Side-chain swaps in a minibinder against a Chloroflexus NifU domain protein

The starting design was a 94-residue minibinder modelled against a largely helical site on the NIF system FeS cluster assembly NifU N-terminal domain-containing protein from Chloroflexus. All structures and binding outcomes described here came from computation, not from experiment.

Target sequence: MFWPVVYSFPLSRHSLTPMTHLDIIDRLLDHYRRPRHYGELADAVTYTIGVPECSDTLTVYLRATPDRHLEALQFTGQGCSVSMGTASIVIEQLQGATLADLLALDEAAAVNIVGAEIMQARPRCATLVFSALKAAARLVDRPADR

Starting design: SRPRREFFNRLKRYAKKPEERQRLHEYQHLANIAGNAGAKNFPVLFTRVAGRAVEPMLSPETVERLEEAIDRFERGEVTEQEVEEAIDEAVDRQ

The two are predicted to dock like this:
């Protein structure tokens, strides 16, 4: 299930127009330079993850409603344009989604964001935000085990 | 290939501020990743990305001429060197 279909029927022919390599690079760099939903969030489930070899760090802030909708989702971090740009794109796309939508993120979603070539070359960067978000979502389910 | 990457490096002369040079570096870096991993239409990819990367450093008139030259390059109507010459000529006029 691709990201463009979260708000509509899966795989609709209008939501699957392929991005060019230029479109992918433009969007990654735009989100890297002007990150959306960037900043700390009080009274939120938080999770910090890093990539030891390259000093990338990412902290996600997640607040969910009792019925498991994402009330607020933000991030902070430092890293390469792939990891930070992808985090911004994903978090923007998840606005108004559910914890279930978040937990369903997979490698196909990452490929739709960065393209197959960048995913092949930088898989840890491209999926860093997925790892952080899934860990945070699981803490919502078990917050007392800290 | 290597000639397209040298073209990108030559465009750095239009970057007069540190943030402009950083922008060109960031675009070149991602284009290299995609191209080295097997992106199709490699020469067109680098030319399109280079044009996008340098746009904020150019006047709107120069950007329009650059886009037209890149479109012609993609269609096989001009060479990469002719695109370079079009950019150089347009920048000299601004």
């Amino acid at each position: 299930m691709f990201w463009p279909v979260v708000y509509s029927f899966p795989l609709s022919r209008h939501s699957l127009t392929p991005m060019t390599h230029l479109d992918i690079i433009d969007r990654l760099l735009d989100h890297y330079r002007r990150p959306r939903h960037y900043g700390e969030l009080a009274d939120a489930v938080t999770y910090t993850i890093g990539v030891p070899e390259c000093s990338d760090t990412l902290t996600v802030y997640l607040r969910a409603t009792p019925d498991r909708h994402l009330e607020a989702l933000q991030f902070t971090g430092q890293g390469c344009s792939v990891s930070m740009g992808t985090a911004s794109i994903v978090i923007e796309q998840l606005q108004g989604a559910t914890l279930a939508d978040l937990l369903a993120l997979d490698e196909a979603a990452a490929v739709n964001i960065v393209g197959a070539e960048i995913m092949q070359a930088r898989p840890r960067c491209a999926t860093l935000v997925f790892s952080a978000l899934k860990a945070a979502a699981r803490l919502v389910d078990r917050p007392a085990d800290r | 290939s290597r000639p397209r990457r040298e073209f990108f490096n030559r465009l750095k002369r239009y970057a007069k501020k540190p943030e402009e040079r950083q922008r060109l570096h960031e675009y070149q870096h991602l284009a290299n990743i995609a191209g080295n991993a097997g992106a199709k239409n490699f020469p067109v990819l680098f030319t399109r990305v280079a044009g996008r990367a340098v746009e904020p450093m150019l006047s709107p008139e120069t950007v329009e001429r650059l886009e037209e030259a890149i479109d012609r390059f993609e269609r096989g109507e001009v060479t990469e060197q002719e695109v370079e010459e079009a950019i150089d000529e347009a920048v000299d006029r601004q």

The binder's second helix laid Tyr27, Leu30 and Ile33 across a hydrophobic surface that included target Ile25, Leu28, Leu29 and Ile118. Binder Glu26 formed a salt bridge with target Arg33, while the following loop and third helix met target His21, Leu22 and Asp26. Each candidate made one swap in the binder and was compared with the best design so far, on which it was built.

1. Asn36→Glu changed a second-helix residue that had no lasting contact with the target. Introducing it was predicted to raise binding, and the swap was kept. The glutamate formed a salt bridge with target Arg122, and binder Ala37 gained contact with target Gln120. The new charge pair probably supplied the benefit.

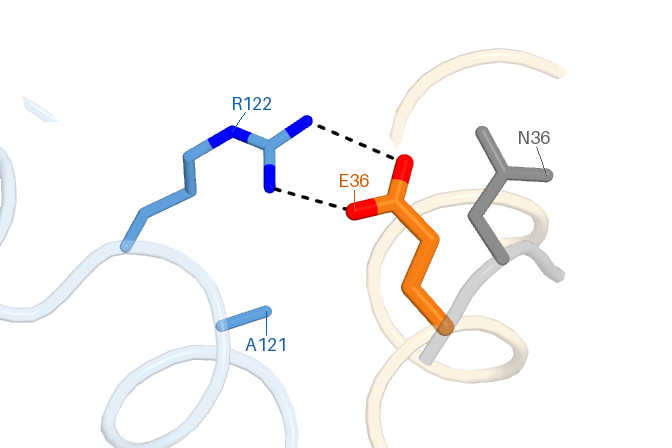
Asn36→Glu beside target Ala121 and Arg122, with the old side chain gray, the new one orange and target residues blue. Throughout, dashed lines are the polar contacts of just the one model drawn; the text follows the consensus of the predictions, so the two can differ.

2. Ile33→Phe altered a second-helix residue resting against target Ile118 and Arg122. The modelled grip was greatly loosened, and isoleucine stayed. The ring kept both partners and added target Val82 and Ala121, so lost contacts did not explain the result. Its bulk may have fitted poorly.

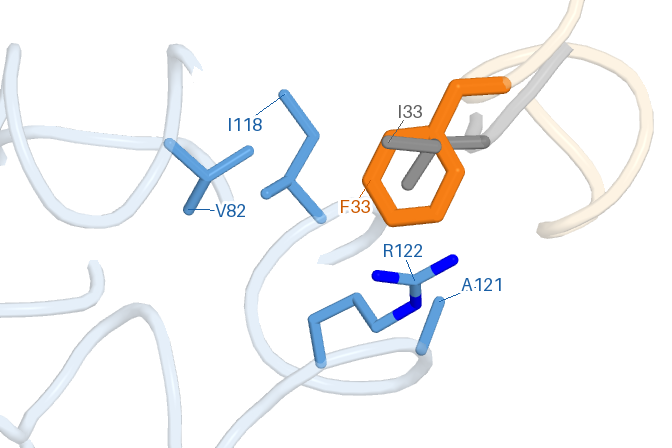
Ile33→Phe with target Val82, Ile118, Ala121 and Arg122.

3. Tyr27→Lys replaced a second-helix ring that lay against target Ile25, Asp26 and Leu29 and hydrogen-bonded to the aspartate. The computed verdict was strongly unfavorable, and the swap was dropped. The binder could not be placed reliably, perhaps because a flexible, charged chain was a poor substitute for a ring on this partly hydrophobic surface.

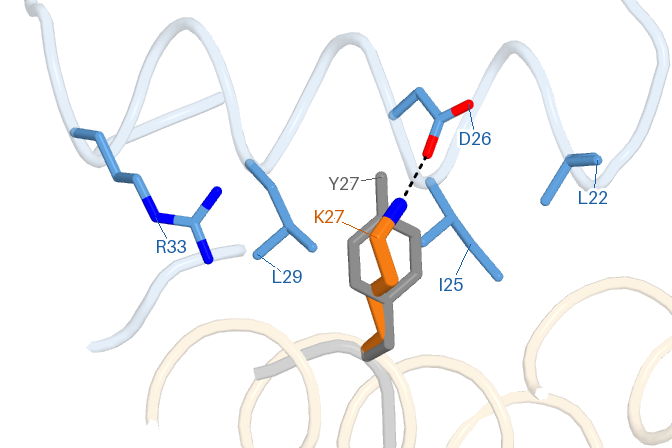
Tyr27→Lys with target Leu22, Ile25, Asp26, Leu29 and Arg33.

4. Lys40→Pro changed a loop residue that only grazed target Glu117. Following the swap, the binder was predicted to bind more strongly, and proline was carried forward. It settled against target His21 and, by restricting the backbone, may also have steadied the loop.

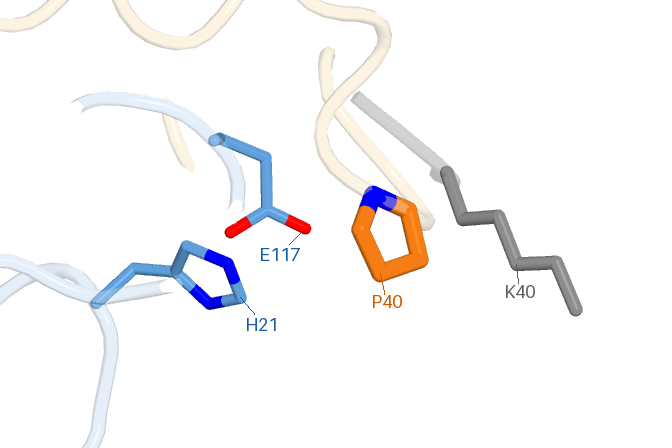
Lys40→Pro with target His21 and Glu117.

5. Leu30→Val shortened a second-helix side chain touching target Ile25, Leu28 and Leu29. Introducing it lowered predicted binding sharply, so leucine remained. Valine met target Ile25 and Leu29 but missed Leu28, suggesting that this hydrophobic patch needed the longer reach.

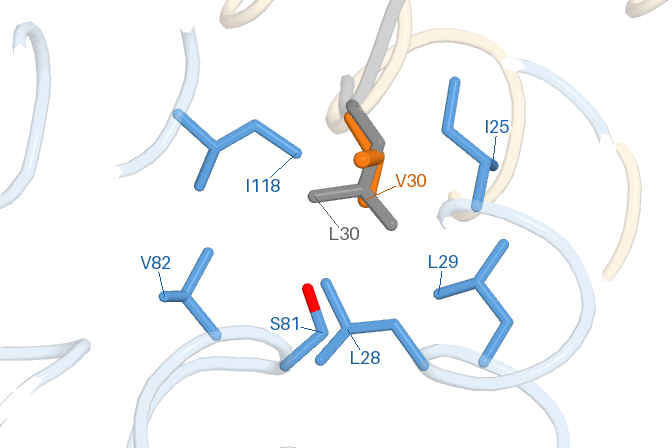
Leu30→Val with target Ile25, Leu28, Leu29, Ser81, Val82 and Ile118.

6. Tyr27→Gln exchanged the ring that covered target Ile25 and Leu29 and hydrogen-bonded to target Asp26. The computed hold became far weaker, and tyrosine stayed. No dependable bound arrangement emerged. Glutamine can donate hydrogen bonds, but presumably could not replace the broad aromatic face.

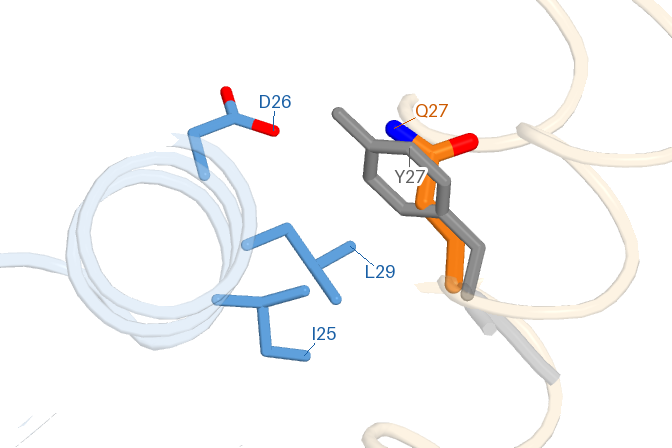
Tyr27→Gln with target Ile25, Asp26 and Leu29.

7. Gly38→Thr added a side chain where the loop brushed target Glu117. The predicted effect was very unfavorable, and glycine was retained. Threonine only skimmed target Gln120, binder Arg48 gained contact with target Leu22, and binder Pro40 left target His21. The loop may have needed a backbone conformation that glycine adopts more readily.

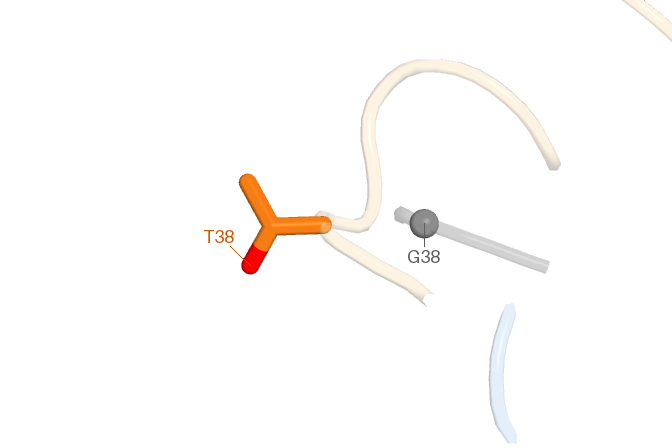
Gly38→Thr, with no target residue near enough to be drawn.

8. Arg48→Met replaced a third-helix residue in marginal contact with target Leu22. Afterward the binder was expected to bind much more weakly, and the candidate was set aside. Methionine lay against target Met19, a contact that did not account for the decline.

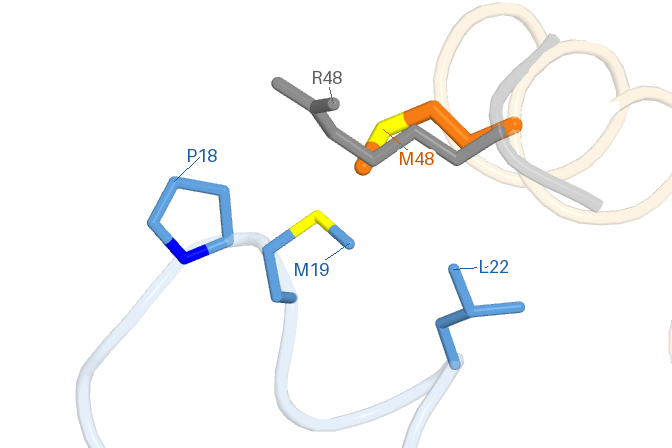
Arg48→Met with target Pro18, Met19 and Leu22.

9. Glu36→Ala changed the second-helix residue paired with target Arg122. Introducing alanine greatly lowered computed binding, so glutamate stayed. Alanine made no persistent target contact, supporting the inference that the salt bridge gave this position its value.

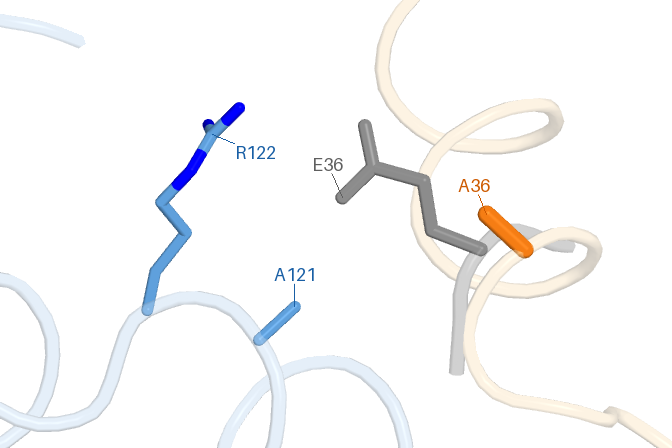
Glu36→Ala with target Ala121 and Arg122.

10. Tyr27→Trp enlarged the ring that sat on target Ile25 and Leu29 and hydrogen-bonded to target Asp26. The modelled grip loosened markedly, and the swap was discarded. Tryptophan touched all three and target Leu22, while binder Glu26 gained packing against target Arg33. The hydrogen bond was absent, however, suggesting that the site preferred tyrosine's combination of ring and hydroxyl.

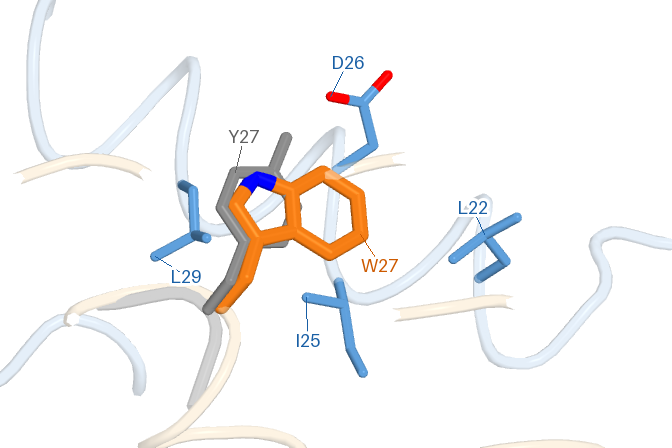
Tyr27→Trp with target Leu22, Ile25, Asp26 and Leu29.

11. Arg52→Tyr replaced a third-helix residue that lay along target Leu22 and Asp26 and formed a salt bridge with the latter. The computed call was strongly unfavorable, and arginine remained. Tyrosine kept both neighbors and hydrogen-bonded to the aspartate, but a neutral bond apparently could not stand in for the charge pair.

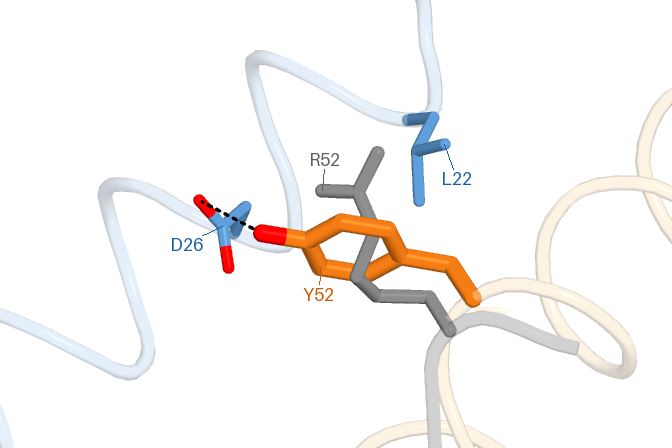
Arg52→Tyr with target Leu22 and Asp26.

12. Tyr27→Leu put an aliphatic side chain where tyrosine met target Ile25, Leu29 and Asp26. Following this swap, predicted binding was far weaker, and tyrosine was kept. The model gave no trustworthy placement of the binder. Hydrophobicity without the ring and hydroxyl seemed insufficient.

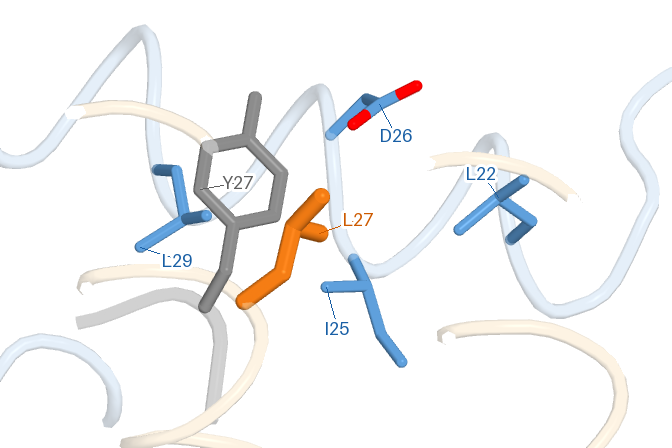
Tyr27→Leu with target Leu22, Ile25, Asp26 and Leu29.

13. Arg52→Ile exchanged the side chain that touched target Leu22 and paired with target Asp26. Introducing it was predicted to lower binding steeply, and it was not adopted. The bound position was uncertain. Isoleucine might have suited the leucine, but offered no charge to complement the aspartate.

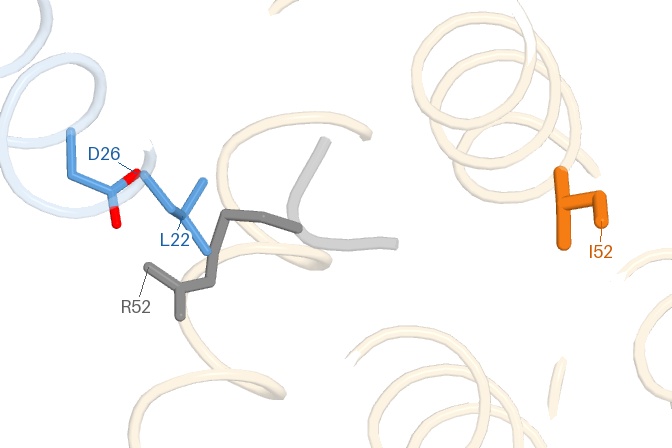
Arg52→Ile, with the variant laid onto the earlier design's pose, beside target Leu22 and Asp26.

14. Arg52→Val placed a smaller branched residue at the same contact with target Leu22 and Asp26. The predicted hold was greatly weakened, and arginine stayed. No reliable binding geometry was found, consistent with a need for arginine's reach and charge.

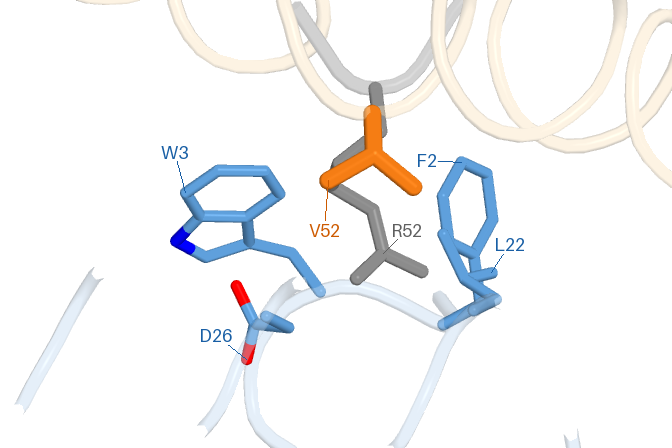
Arg52→Val with target Phe2, Trp3, Leu22 and Asp26.

15. Arg23→Lys changed a second-helix residue close to the like charge of target Arg33. The modelled effect was very unfavorable, and the swap was dropped. Lysine scarcely reached that arginine, binder Leu30 lost target Leu28, and binder Pro40 lost target His21. The binder may have shifted, though the local contacts did not show why.

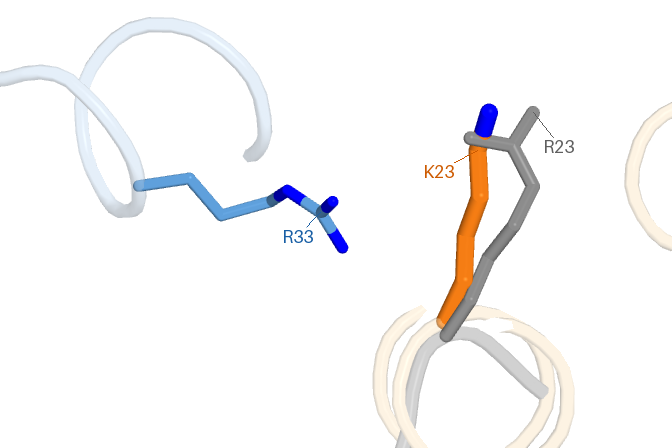
Arg23→Lys with target Arg33.

16. Leu45→Ser replaced a third-helix residue resting on target His21. With serine, the binder was expected to bind far more weakly, so leucine remained. Serine touched and hydrogen-bonded to the histidine, which gained binder Phe42 as a neighbor but lost Pro40. Binder Val49 reached target Ile25, while binder Ala39 left target Glu117. The polar bond probably failed to repay the loss of leucine's nonpolar bulk.

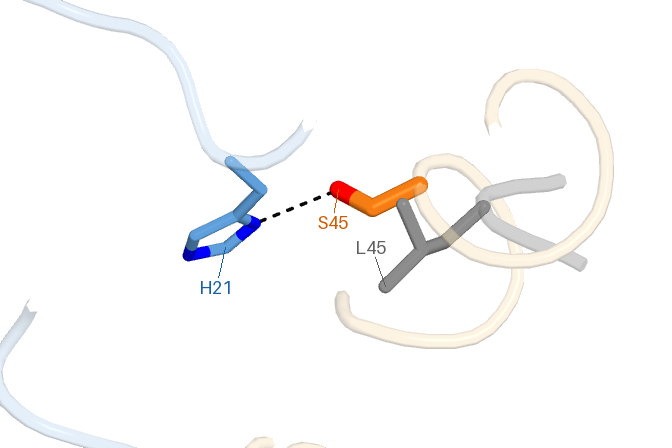
Leu45→Ser, with the old binder laid onto the new pose, beside target His21.

17. Ala39→Leu enlarged a loop residue lying against target Glu117. Introducing it lowered predicted binding, and alanine was retained. Leucine kept that contact and added target His21. The contacts gave no clear reason, although crowding at the loop was possible.

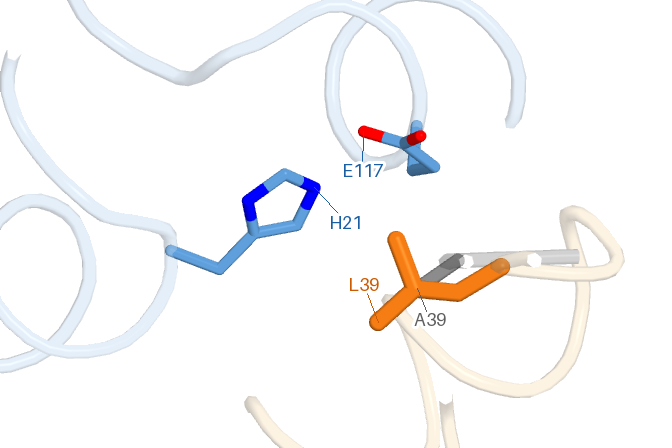
Ala39→Leu with target His21 and Glu117.

18. Ala34→Tyr altered a second-helix residue that hardly reached target Glu117. The modelled grip was tightened, and this candidate became the best design so far. Tyrosine spanned target His21, Ile25, Glu117 and Ile118. Binder Leu30, Ala39 and Pro40 lost their respective contacts with target Leu28, Glu117 and His21, but filling the space between two helical stretches of the target apparently outweighed those losses.

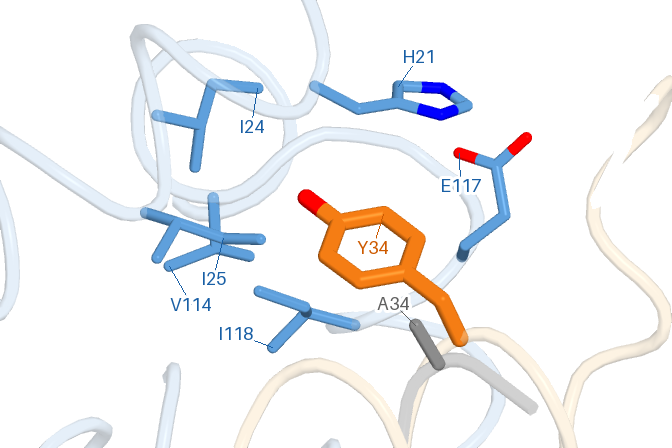
Ala34→Tyr with target His21, Ile24, Ile25, Val114, Glu117 and Ile118.

19. Arg48→Ile replaced the third-helix arginine that lightly brushed target Leu22. The computed verdict was strongly unfavorable, and arginine stayed. Isoleucine and binder Leu45 both met target Pro18, and binder Val49 met target Ile25. As with methionine, the added contacts left the decline unexplained, though both swaps removed a positive charge.

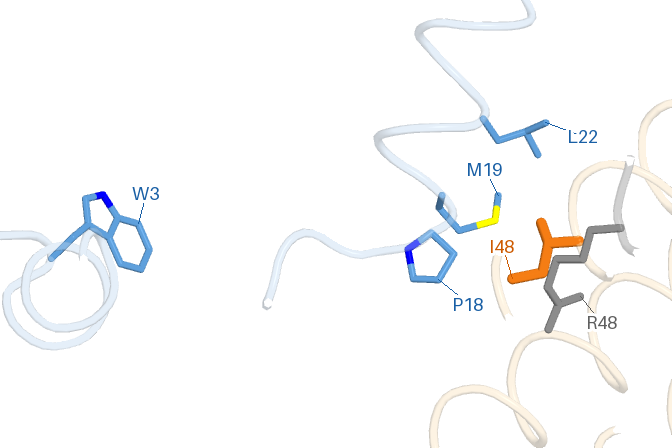
Arg48→Ile with target Trp3, Pro18, Met19 and Leu22.

The best design overall was candidate 18, which carried Asn36→Glu, Lys40→Pro and Ala34→Tyr. Its predicted binding was far better than that of the start, and its interface was modelled with confidence.

Final design: SRPRREFFNRLKRYAKKPEERQRLHEYQHLANIYGEAGAPNFPVLFTRVAGRAVEPMLSPETVERLEEAIDRFERGEVTEQEVEEAIDEAVDRQ

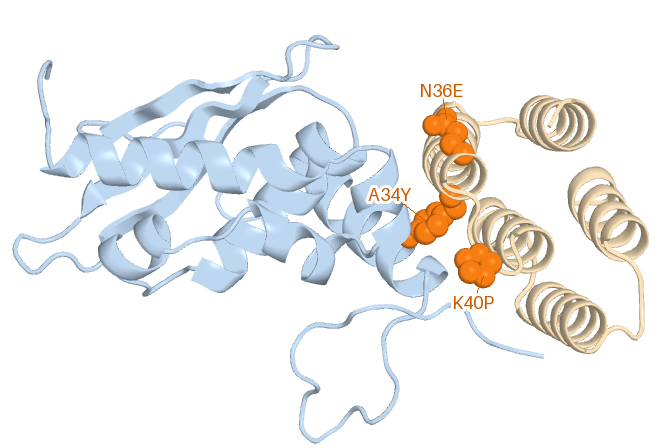
The whole final complex, with the target pale blue, the binder pale orange and the side chains that differ from the start as orange spheres.

The predictions favored a second helix that covered the target's hydrophobic surface with closely fitted side chains. Binder Tyr27 supplied a ring for target Ile25 and Leu29 and a hydrogen bond to target Asp26. Binder Leu30 and Ile33 provided aliphatic packing, and binder Tyr34 bridged from target His21 and Ile25 to Glu117 and Ile118. Around this core, binder Glu36 and Arg52 paired with target Arg122 and Asp26, respectively. Binder Glu26 kept its salt bridge with target Arg33 but was never varied.

Elsewhere in the binder, the models preferred small residues at loop positions 38 and 39, proline at 40, leucine at 45 and, for unclear reasons, arginine at 23 and 48. They disfavored removing either tested salt bridge, replacing Tyr27, shortening Leu30 or Leu45, and enlarging Ile33 or Ala39. Extra contacts alone were a poor guide to predicted binding, and added bulk helped at position 34, where the target apparently had room for it.